The starting design is an antibody Fv modelled against a bacterial PqqD family protein.

Target sequence: MDLNKKVKFADMVFAQEVDGEMVLLDMNSENYFGLDAVGTDIWVAMQQKKNLQEVLESLLEQYDVEEEVIKQDLEAFVHKLVESGLVEVVA

Starting design: VH: QITLKESGPTLVKPTQTLTLTCTFSGFSLSTIRVAVSWIRQPPGKALEWLASILSSKYNYNNPSLKSRLTVTKDTSKNQVVLTMTNMDPVDTATYYCARIEDPFLPGYGFDVWGQGTLVTVSS VL: DIQMTQSPSSLSTSVGDRVTITCRASQGIFNGLAWYQQKPGKAPKLLIYAASSLQSGVASRFSGSGSGTDFTFTISSLQPEDVATYFCQQDWSYPRTFGQGTKLEIK

Backbone model:
């Protein structure tokens, strides 16, 4: 995955934190999705940062994990969000 | 190929501290995608979730057990350790460690379980 | 805490029969629900996650449905090896909680 890219959040997906975890509502499909505390950290970073490289750097500051491993973890998470229709990877 | 195994004492006296070790293979805790949990089952009763360690940053303990529980990890040894203080006969149960892969919800469930270890608390 | 209530608590039926077990959450959990099989002296085995998704390597006669508060687990045609206790678990919020179980026997 090219980390210079960023994510575009799907239209009509609303997020709300409940008990330290994120609830995502896709208003078009009426599906609910949840993220645990780790997934919530990634989601928040994707909202705040310019691209996936900056998201990776933010996660490296928060987690005691080797860079290559957390890069793979971030890519896997983003792929699952794309498969769920919650985000797109864009330039 | 993914395995977990619980080890520790099988007999504990009331008021003593229980320490159980979950040793695993086929995955690593040096990732942010995996959680390891402790779950117990008293004989003939329902399963009770005790604690989860999600990553280097997050630990969750069952509030019904308050400060009795500590969960730590040693990623170099592929181990997660449960410490439970002030044991009582009602804590007699089979103790399991189990894994959830992925921070993404909804409920991926505990996909791999250890075989369990029976801990008896009696005087 | 979200309480999980299963029905029935036990069930005795014949090989080939359709088995239905229900689970009710005390509040909405969307599809954050898993079903497990546990045989005597063994660890639980995950069968269904996300209310309806079949775990890899699990026989297709097992299925799950529902969302919100009401969930159903089904064995389409009971086999002798399906004798076990079955239980649900919500994976929506902490503490994670389990149903009390349904003991399934063959007549």

All structures and binding effects here are computed, and none was measured. HC and LC mark the binder's heavy and light chains, each numbered sequentially.

HC Thr31, Ile32 and Arg33 gather around target Asp73, while HC Lys57 and Tyr58 engage Asp41 on another target helix. In CDR-H3, HC Asp102 pairs with target Lys80, and HC Phe104 and Leu105 lie against target Leu35. LC Phe30, Trp92 and Arg96 face the target's strands.

## Design 1

With LC Phe30Tyr + LC Arg96Lys, predicted affinity rises. The new tyrosine keeps target Tyr32 but leaves Val23, the shorter lysine gives up the salt bridge to target Glu21, and HC Ile32 loses target Ile70. These losses do not explain the gain, and neither replacement can be credited alone. Both carry forward.

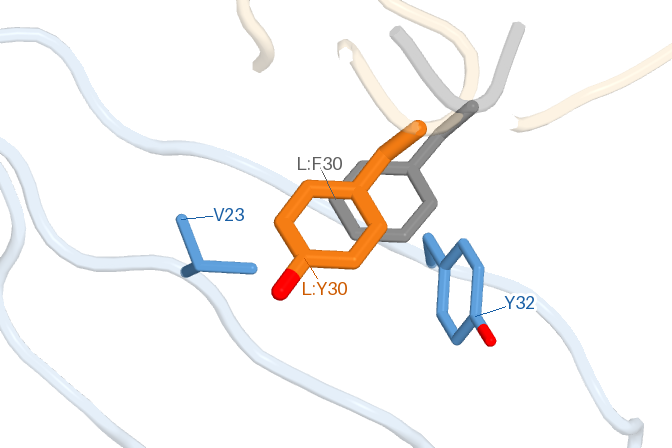
LC Phe30Tyr beside target Val23 and Tyr32, with the old side chain gray, the new one orange and target residues blue. These views use one predicted model apiece and draw its polar contacts as dashes; a bond that most other predictions lack is treated as absent in the text.

## Design 2

HC Ile32Thr + HC Ser55Thr is predicted to weaken binding relative to the best design so far. HC Ile32 normally rests against target Val38, Tyr63 and Asp73, and HC Ser55 also meets that tyrosine. The variant cannot be placed reliably, so reduced hydrophobic contact is only a possible cause.

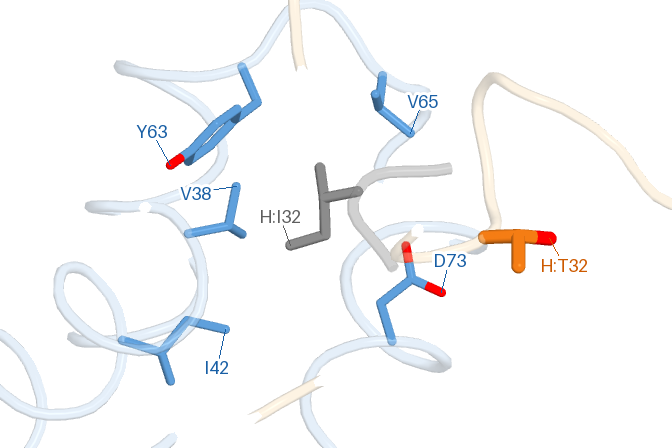
HC Ile32Thr, overlaid on the earlier pose, near target Val38, Tyr63 and Asp73.

## Design 3

HC Tyr58Arg makes predicted affinity fall sharply. Tyrosine covers target Ala37 and Val38 while hydrogen-bonding to Asp41. Arginine could in principle pair with that aspartate but probably substitutes poorly for the ring; its placement is uncertain.

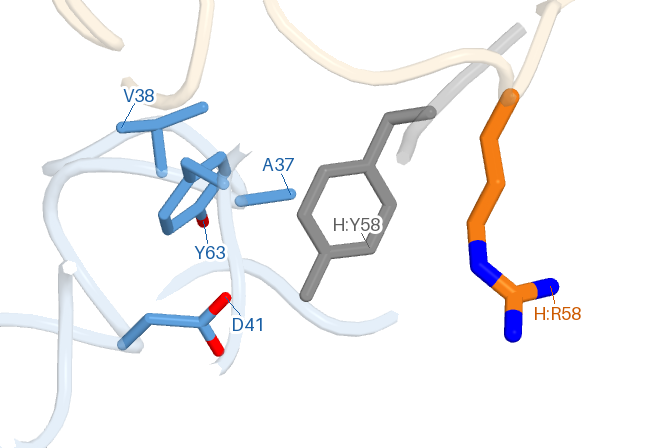
HC Tyr58Arg, overlaid on the earlier pose, near target Ala37, Val38 and Asp41.

## Design 4

HC Ile32Asn + HC Leu105Asn is predicted to weaken binding greatly. Polar amides replace the isoleucine beside target Val38 and Tyr63 and the leucine now beside target Phe33 and Gly34. They plausibly suit these nonpolar surfaces poorly, though no dependable structure shows this.

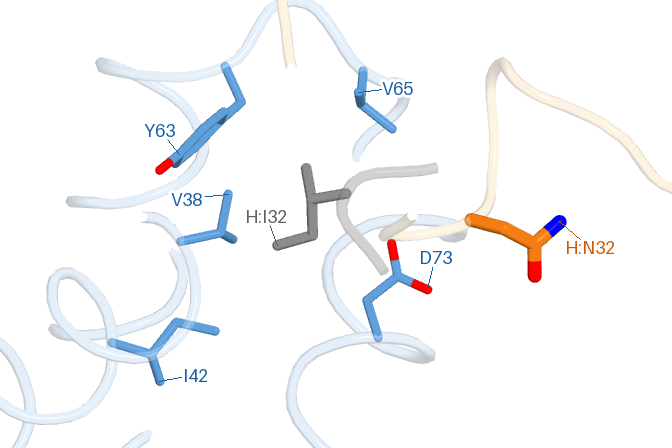
HC Ile32Asn, overlaid on the earlier pose, near target Val38, Tyr63 and Asp73.

## Design 5

For HC Ile32Gly + HC Arg33Ala, predicted affinity falls steeply. The replacements strip away side chains that meet target Val38, Tyr63, Asp73 and Ala76, and glycine may also loosen the loop. How this variant sits is unresolved.

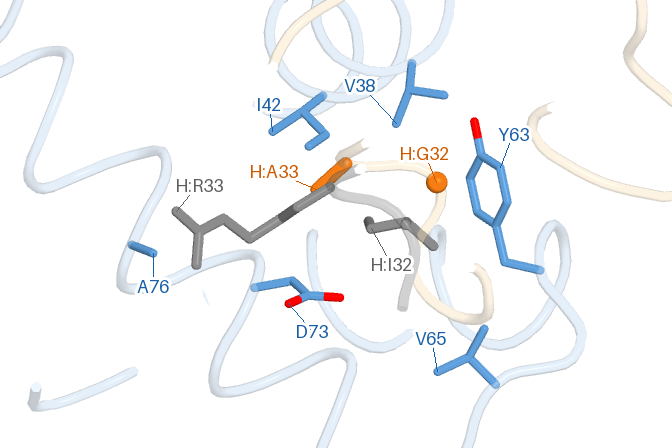
HC Ile32Gly + HC Arg33Ala, overlaid on the earlier pose, near target Tyr63, Asp73 and Ala76.

## Design 6

LC Trp92Leu is predicted to strengthen binding greatly. Both side chains touch target Val18, and the contact changes lie elsewhere. HC Phe104 leaves target Lys80 for Val38, Gly39 and Ile42, taking over the first two from HC Pro103. The smaller leucine may let CDR-H3 settle with its ring against this hydrophobic helix surface. The replacement is kept.

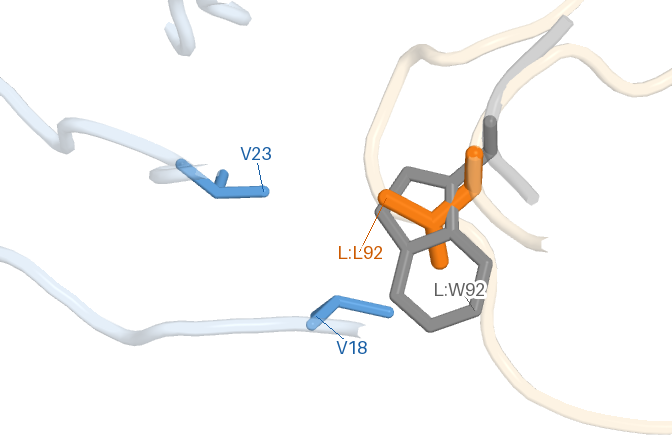
LC Trp92Leu beside target Val18 and Val23.

## Design 7

With HC Ile32Ser + HC Leu105Met, predicted affinity falls far below that of the best design so far. Serine is probably too small and polar to cover target Val38 and Tyr63 as isoleucine does. Without a trustworthy pose, it is unclear whether methionine keeps leucine's contact with target Leu35.

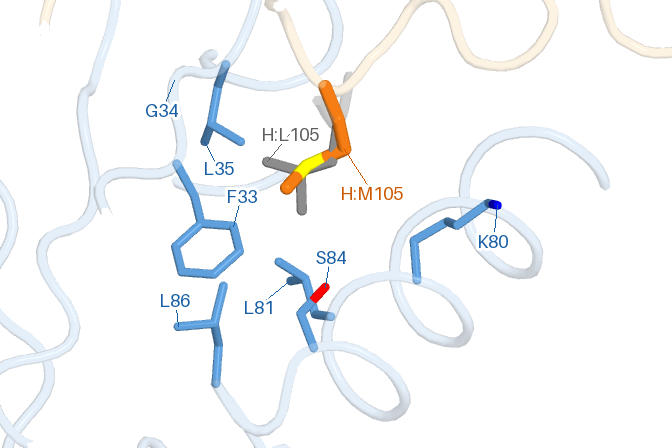
HC Leu105Met near target Phe33, Leu35, Lys80 and Leu81.

## Design 8

HC Pro103Phe + HC Leu105Met brings a large fall in predicted affinity. Proline only grazes target Asp36, whereas phenylalanine reaches Val38, and methionine adds target Phe77 and Leu81. However, the binder shifts, and HC Ile32, Leu54 and Ser55 lose target Val38, Asp36 and Tyr63, respectively. The local gains seem to cost the neighboring loops their fit.

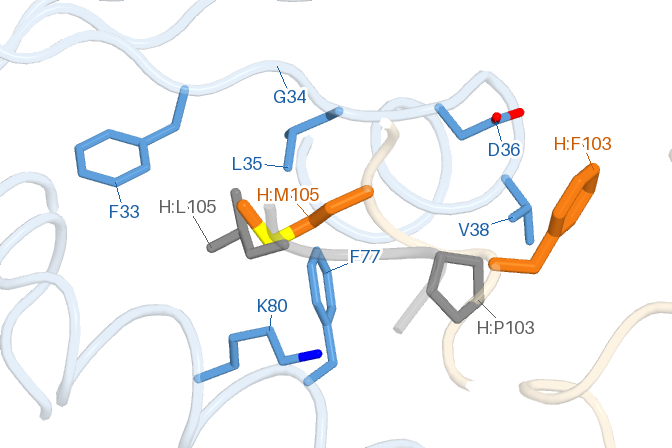
HC Pro103Phe + HC Leu105Met near target Leu35, Asp36, Val38 and Phe77.

## Design 9

HC Leu105Met alone leaves predicted affinity about the same and is not kept. Methionine extends beyond target Leu35 to Phe33, Phe77, Lys80 and Leu81 without evident benefit. This suggests that the losses in designs 7 and 8 depend on HC Ile32Ser and HC Pro103Phe.

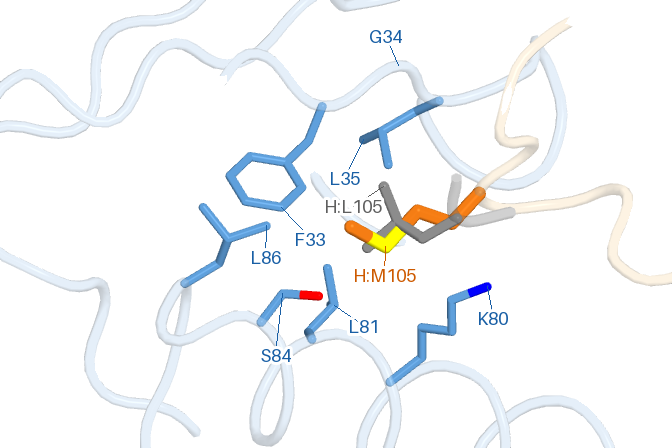
HC Leu105Met near target Phe33, Leu35, Lys80 and Leu81.

## Design 10

HC Ser30Asp is predicted to weaken binding markedly. Either residue only brushes target Val65 and Val69, so the contacts offer no explanation. A charge beside these valines might be costly to shield from water.

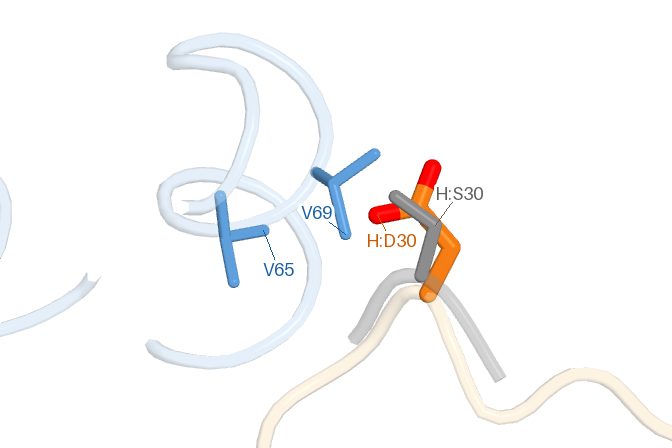
HC Ser30Asp beside target Val65 and Val69.

## Design 11

After HC Phe104Met + LC Tyr30Glu, predicted affinity falls sharply. The phenylalanine ordinarily meets target Val38, Gly39, Ile42 and Phe77, while the tyrosine now covers target Val23 and Tyr32 and hydrogen-bonds to Gln16. Losing either ring could matter, but the new arrangement is too uncertain to interpret.

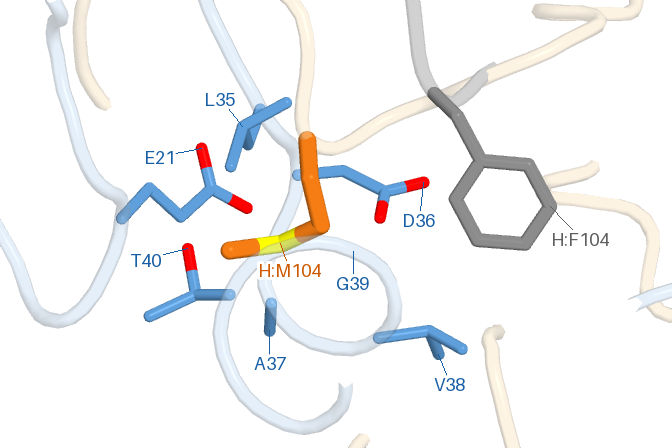
HC Phe104Met, overlaid on the earlier pose, near target Asp36, Val38 and Gly39.

## Design 12

HC Phe104Met + LC Leu92Val is predicted to weaken binding substantially. Methionine abandons target Val38, Gly39 and Ile42 for Leu35, Lys80 and Leu81, and the shorter valine scarcely reaches target Val18. LC Lys96 gains a salt bridge to target Glu21, apparently too little to compensate.

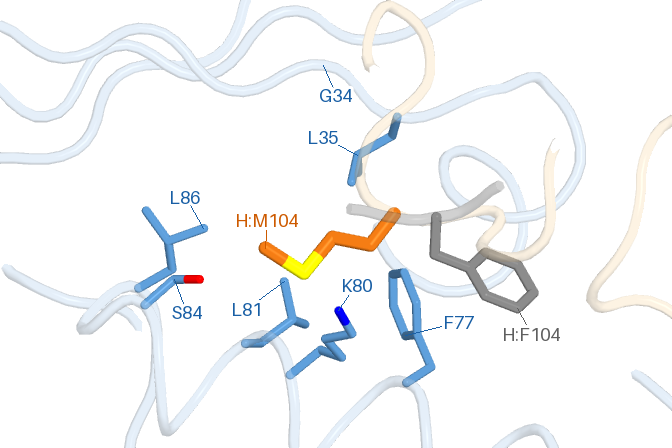
HC Phe104Met near target Leu35, Phe77, Lys80 and Leu81.

## Design 13

With LC Asn31Ser, predicted affinity falls steeply. Asparagine lies against target Tyr32, whereas serine makes no lasting contact. The longer amide side chain appears necessary to reach this strand.

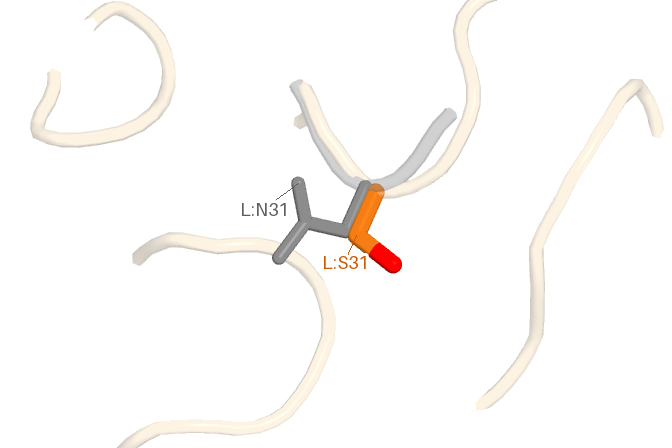
LC Asn31Ser, with the old binder overlaid on the new pose and no target residue close enough to draw.

## Design 14

HC Pro106Arg is predicted to strengthen binding. Proline has no consistent partner, but arginine forms a salt bridge with target Glu21 and lies along Gly34 and Asp36. Its backbone also hydrogen-bonds to that of target Gly34. Both the positive charge and the backbone NH, which proline lacks, may contribute. The replacement carries forward.

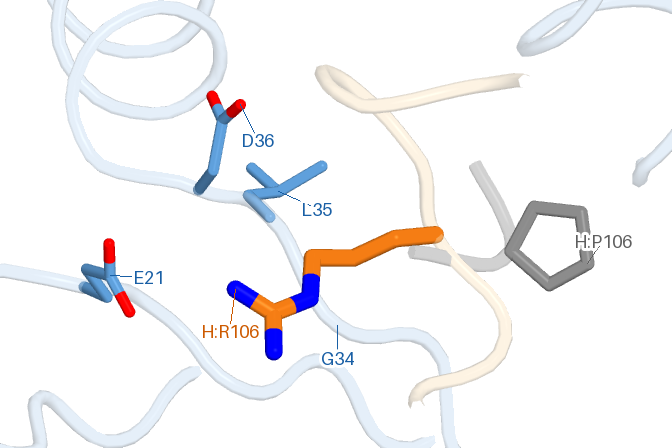
HC Pro106Arg near target Glu21, Gly34, Leu35 and Asp36.

## Design 15

HC Lys57Tyr + HC Phe104Met leaves predicted affinity level with the best design so far and is not adopted. Tyrosine rests against target Gln62 and Tyr63 but lacks lysine's bonds to Asp41 and Gln62. Methionine loses target Ile42 and Asp73 yet keeps Val38, Gly39, Phe77 and the backbone bond to Asp36. Methionine thus seems tolerable when it stays on this patch, although the two replacements could offset each other.

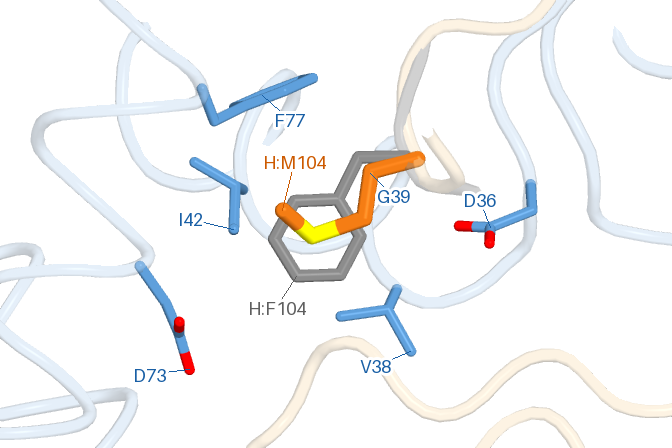
HC Phe104Met near target Asp36, Val38, Gly39 and Phe77.

## Design 16

For HC Asp102Thr + HC Tyr108Leu, predicted affinity falls. Threonine still touches target Lys80 but cannot form a salt bridge, and leucine loses tyrosine's contact with target Gly34. Contacts with target Phe33 and Val18 also lapse. Gains elsewhere, including a salt bridge from HC Arg33 to target Asp73, apparently do not cover the cost.

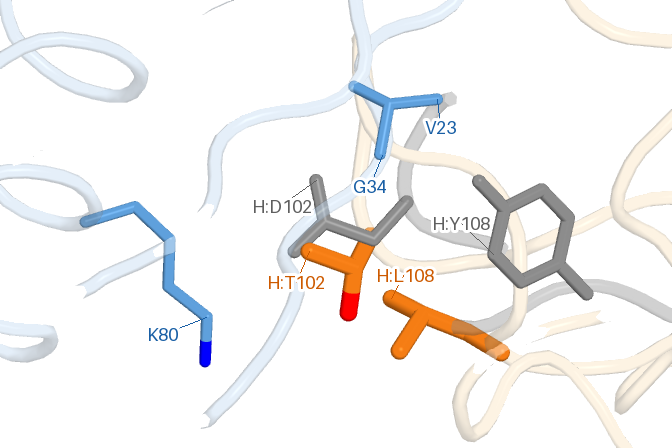
HC Asp102Thr + HC Tyr108Leu near target Val23, Gly34 and Lys80.

## Design 17

HC Leu54Arg + LC Tyr30Val is predicted to weaken binding severely. Where leucine touches target Asp36 and Ala37, arginine forms a salt bridge to Asp36 and meets Val38. Meanwhile HC Lys57 loses target Asp41 and Tyr63, and the new valine keeps target Tyr32 but not Val23. Either replacement could be responsible.

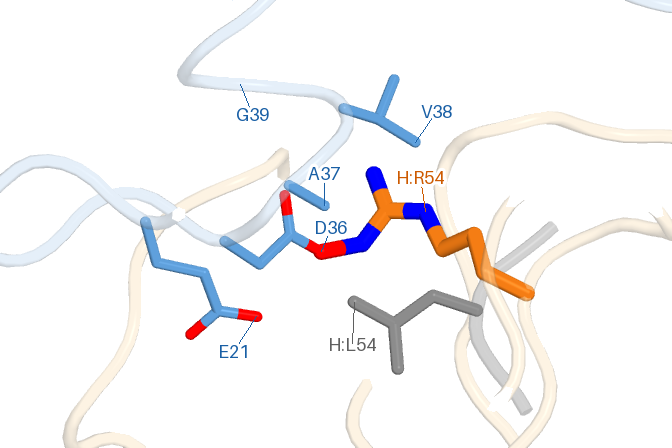
HC Leu54Arg near target Asp36, Ala37 and Val38.

## Design 18

When HC Leu105Met is made alongside the retained HC Arg106, predicted affinity falls. Leucine now spans target Phe33, Leu35, Phe77, Lys80 and Leu81. Methionine loses Phe77 and Leu81, and HC Tyr108 parts from target Gly34. A replacement that is neutral in design 9 probably costs more once leucine already fills this surface.

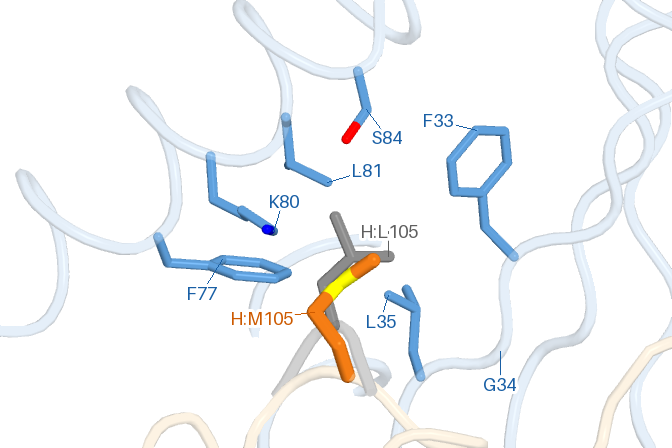
HC Leu105Met near target Phe33, Leu35, Phe77 and Leu81.

## What the predictions favor

Design 14 is the best overall, with predicted affinity far above the start. It carries LC Phe30Tyr + LC Trp92Leu + LC Arg96Lys + HC Pro106Arg.

Final design: VH: QITLKESGPTLVKPTQTLTLTCTFSGFSLSTIRVAVSWIRQPPGKALEWLASILSSKYNYNNPSLKSRLTVTKDTSKNQVVLTMTNMDPVDTATYYCARIEDPFLRGYGFDVWGQGTLVTVSS VL: DIQMTQSPSSLSTSVGDRVTITCRASQGIYNGLAWYQQKPGKAPKLLIYAASSLQSGVASRFSGSGSGTDFTFTISSLQPEDVATYFCQQDLSYPKTFGQGTKLEIK

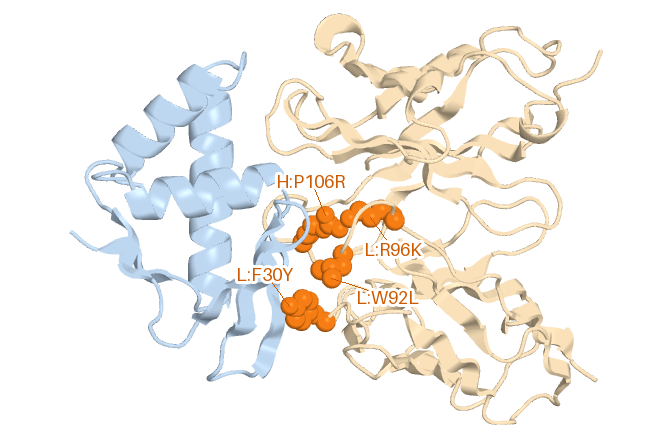
The final complex, with the target pale blue, the binder pale orange and side chains that differ from the start as orange spheres.

The predictions favor a hydrophobic center, with HC Phe104 against target Val38, Ile42 and Phe77, HC Leu105 against target Leu35 and Leu81, and HC Ile32 against target Tyr63. Around it, they favor a positive HC Arg106 for target Glu21, the ring and hydroxyl of HC Tyr58 for target Ala37 and Asp41, and probably an acidic HC Asp102 for target Lys80. Along the target's strands, they prefer LC Leu92 to tryptophan by Val18, and LC Asn31 to serine by Tyr32.

They argue against a negative charge at HC 30 and arginine at HC 58. On the less direct evidence of paired replacements, they also disfavor small or polar residues at HC 32, a bulky ring at HC 103 and loss of the ring at LC 30. An added contact or salt bridge appears most useful when neighboring loops keep their fit.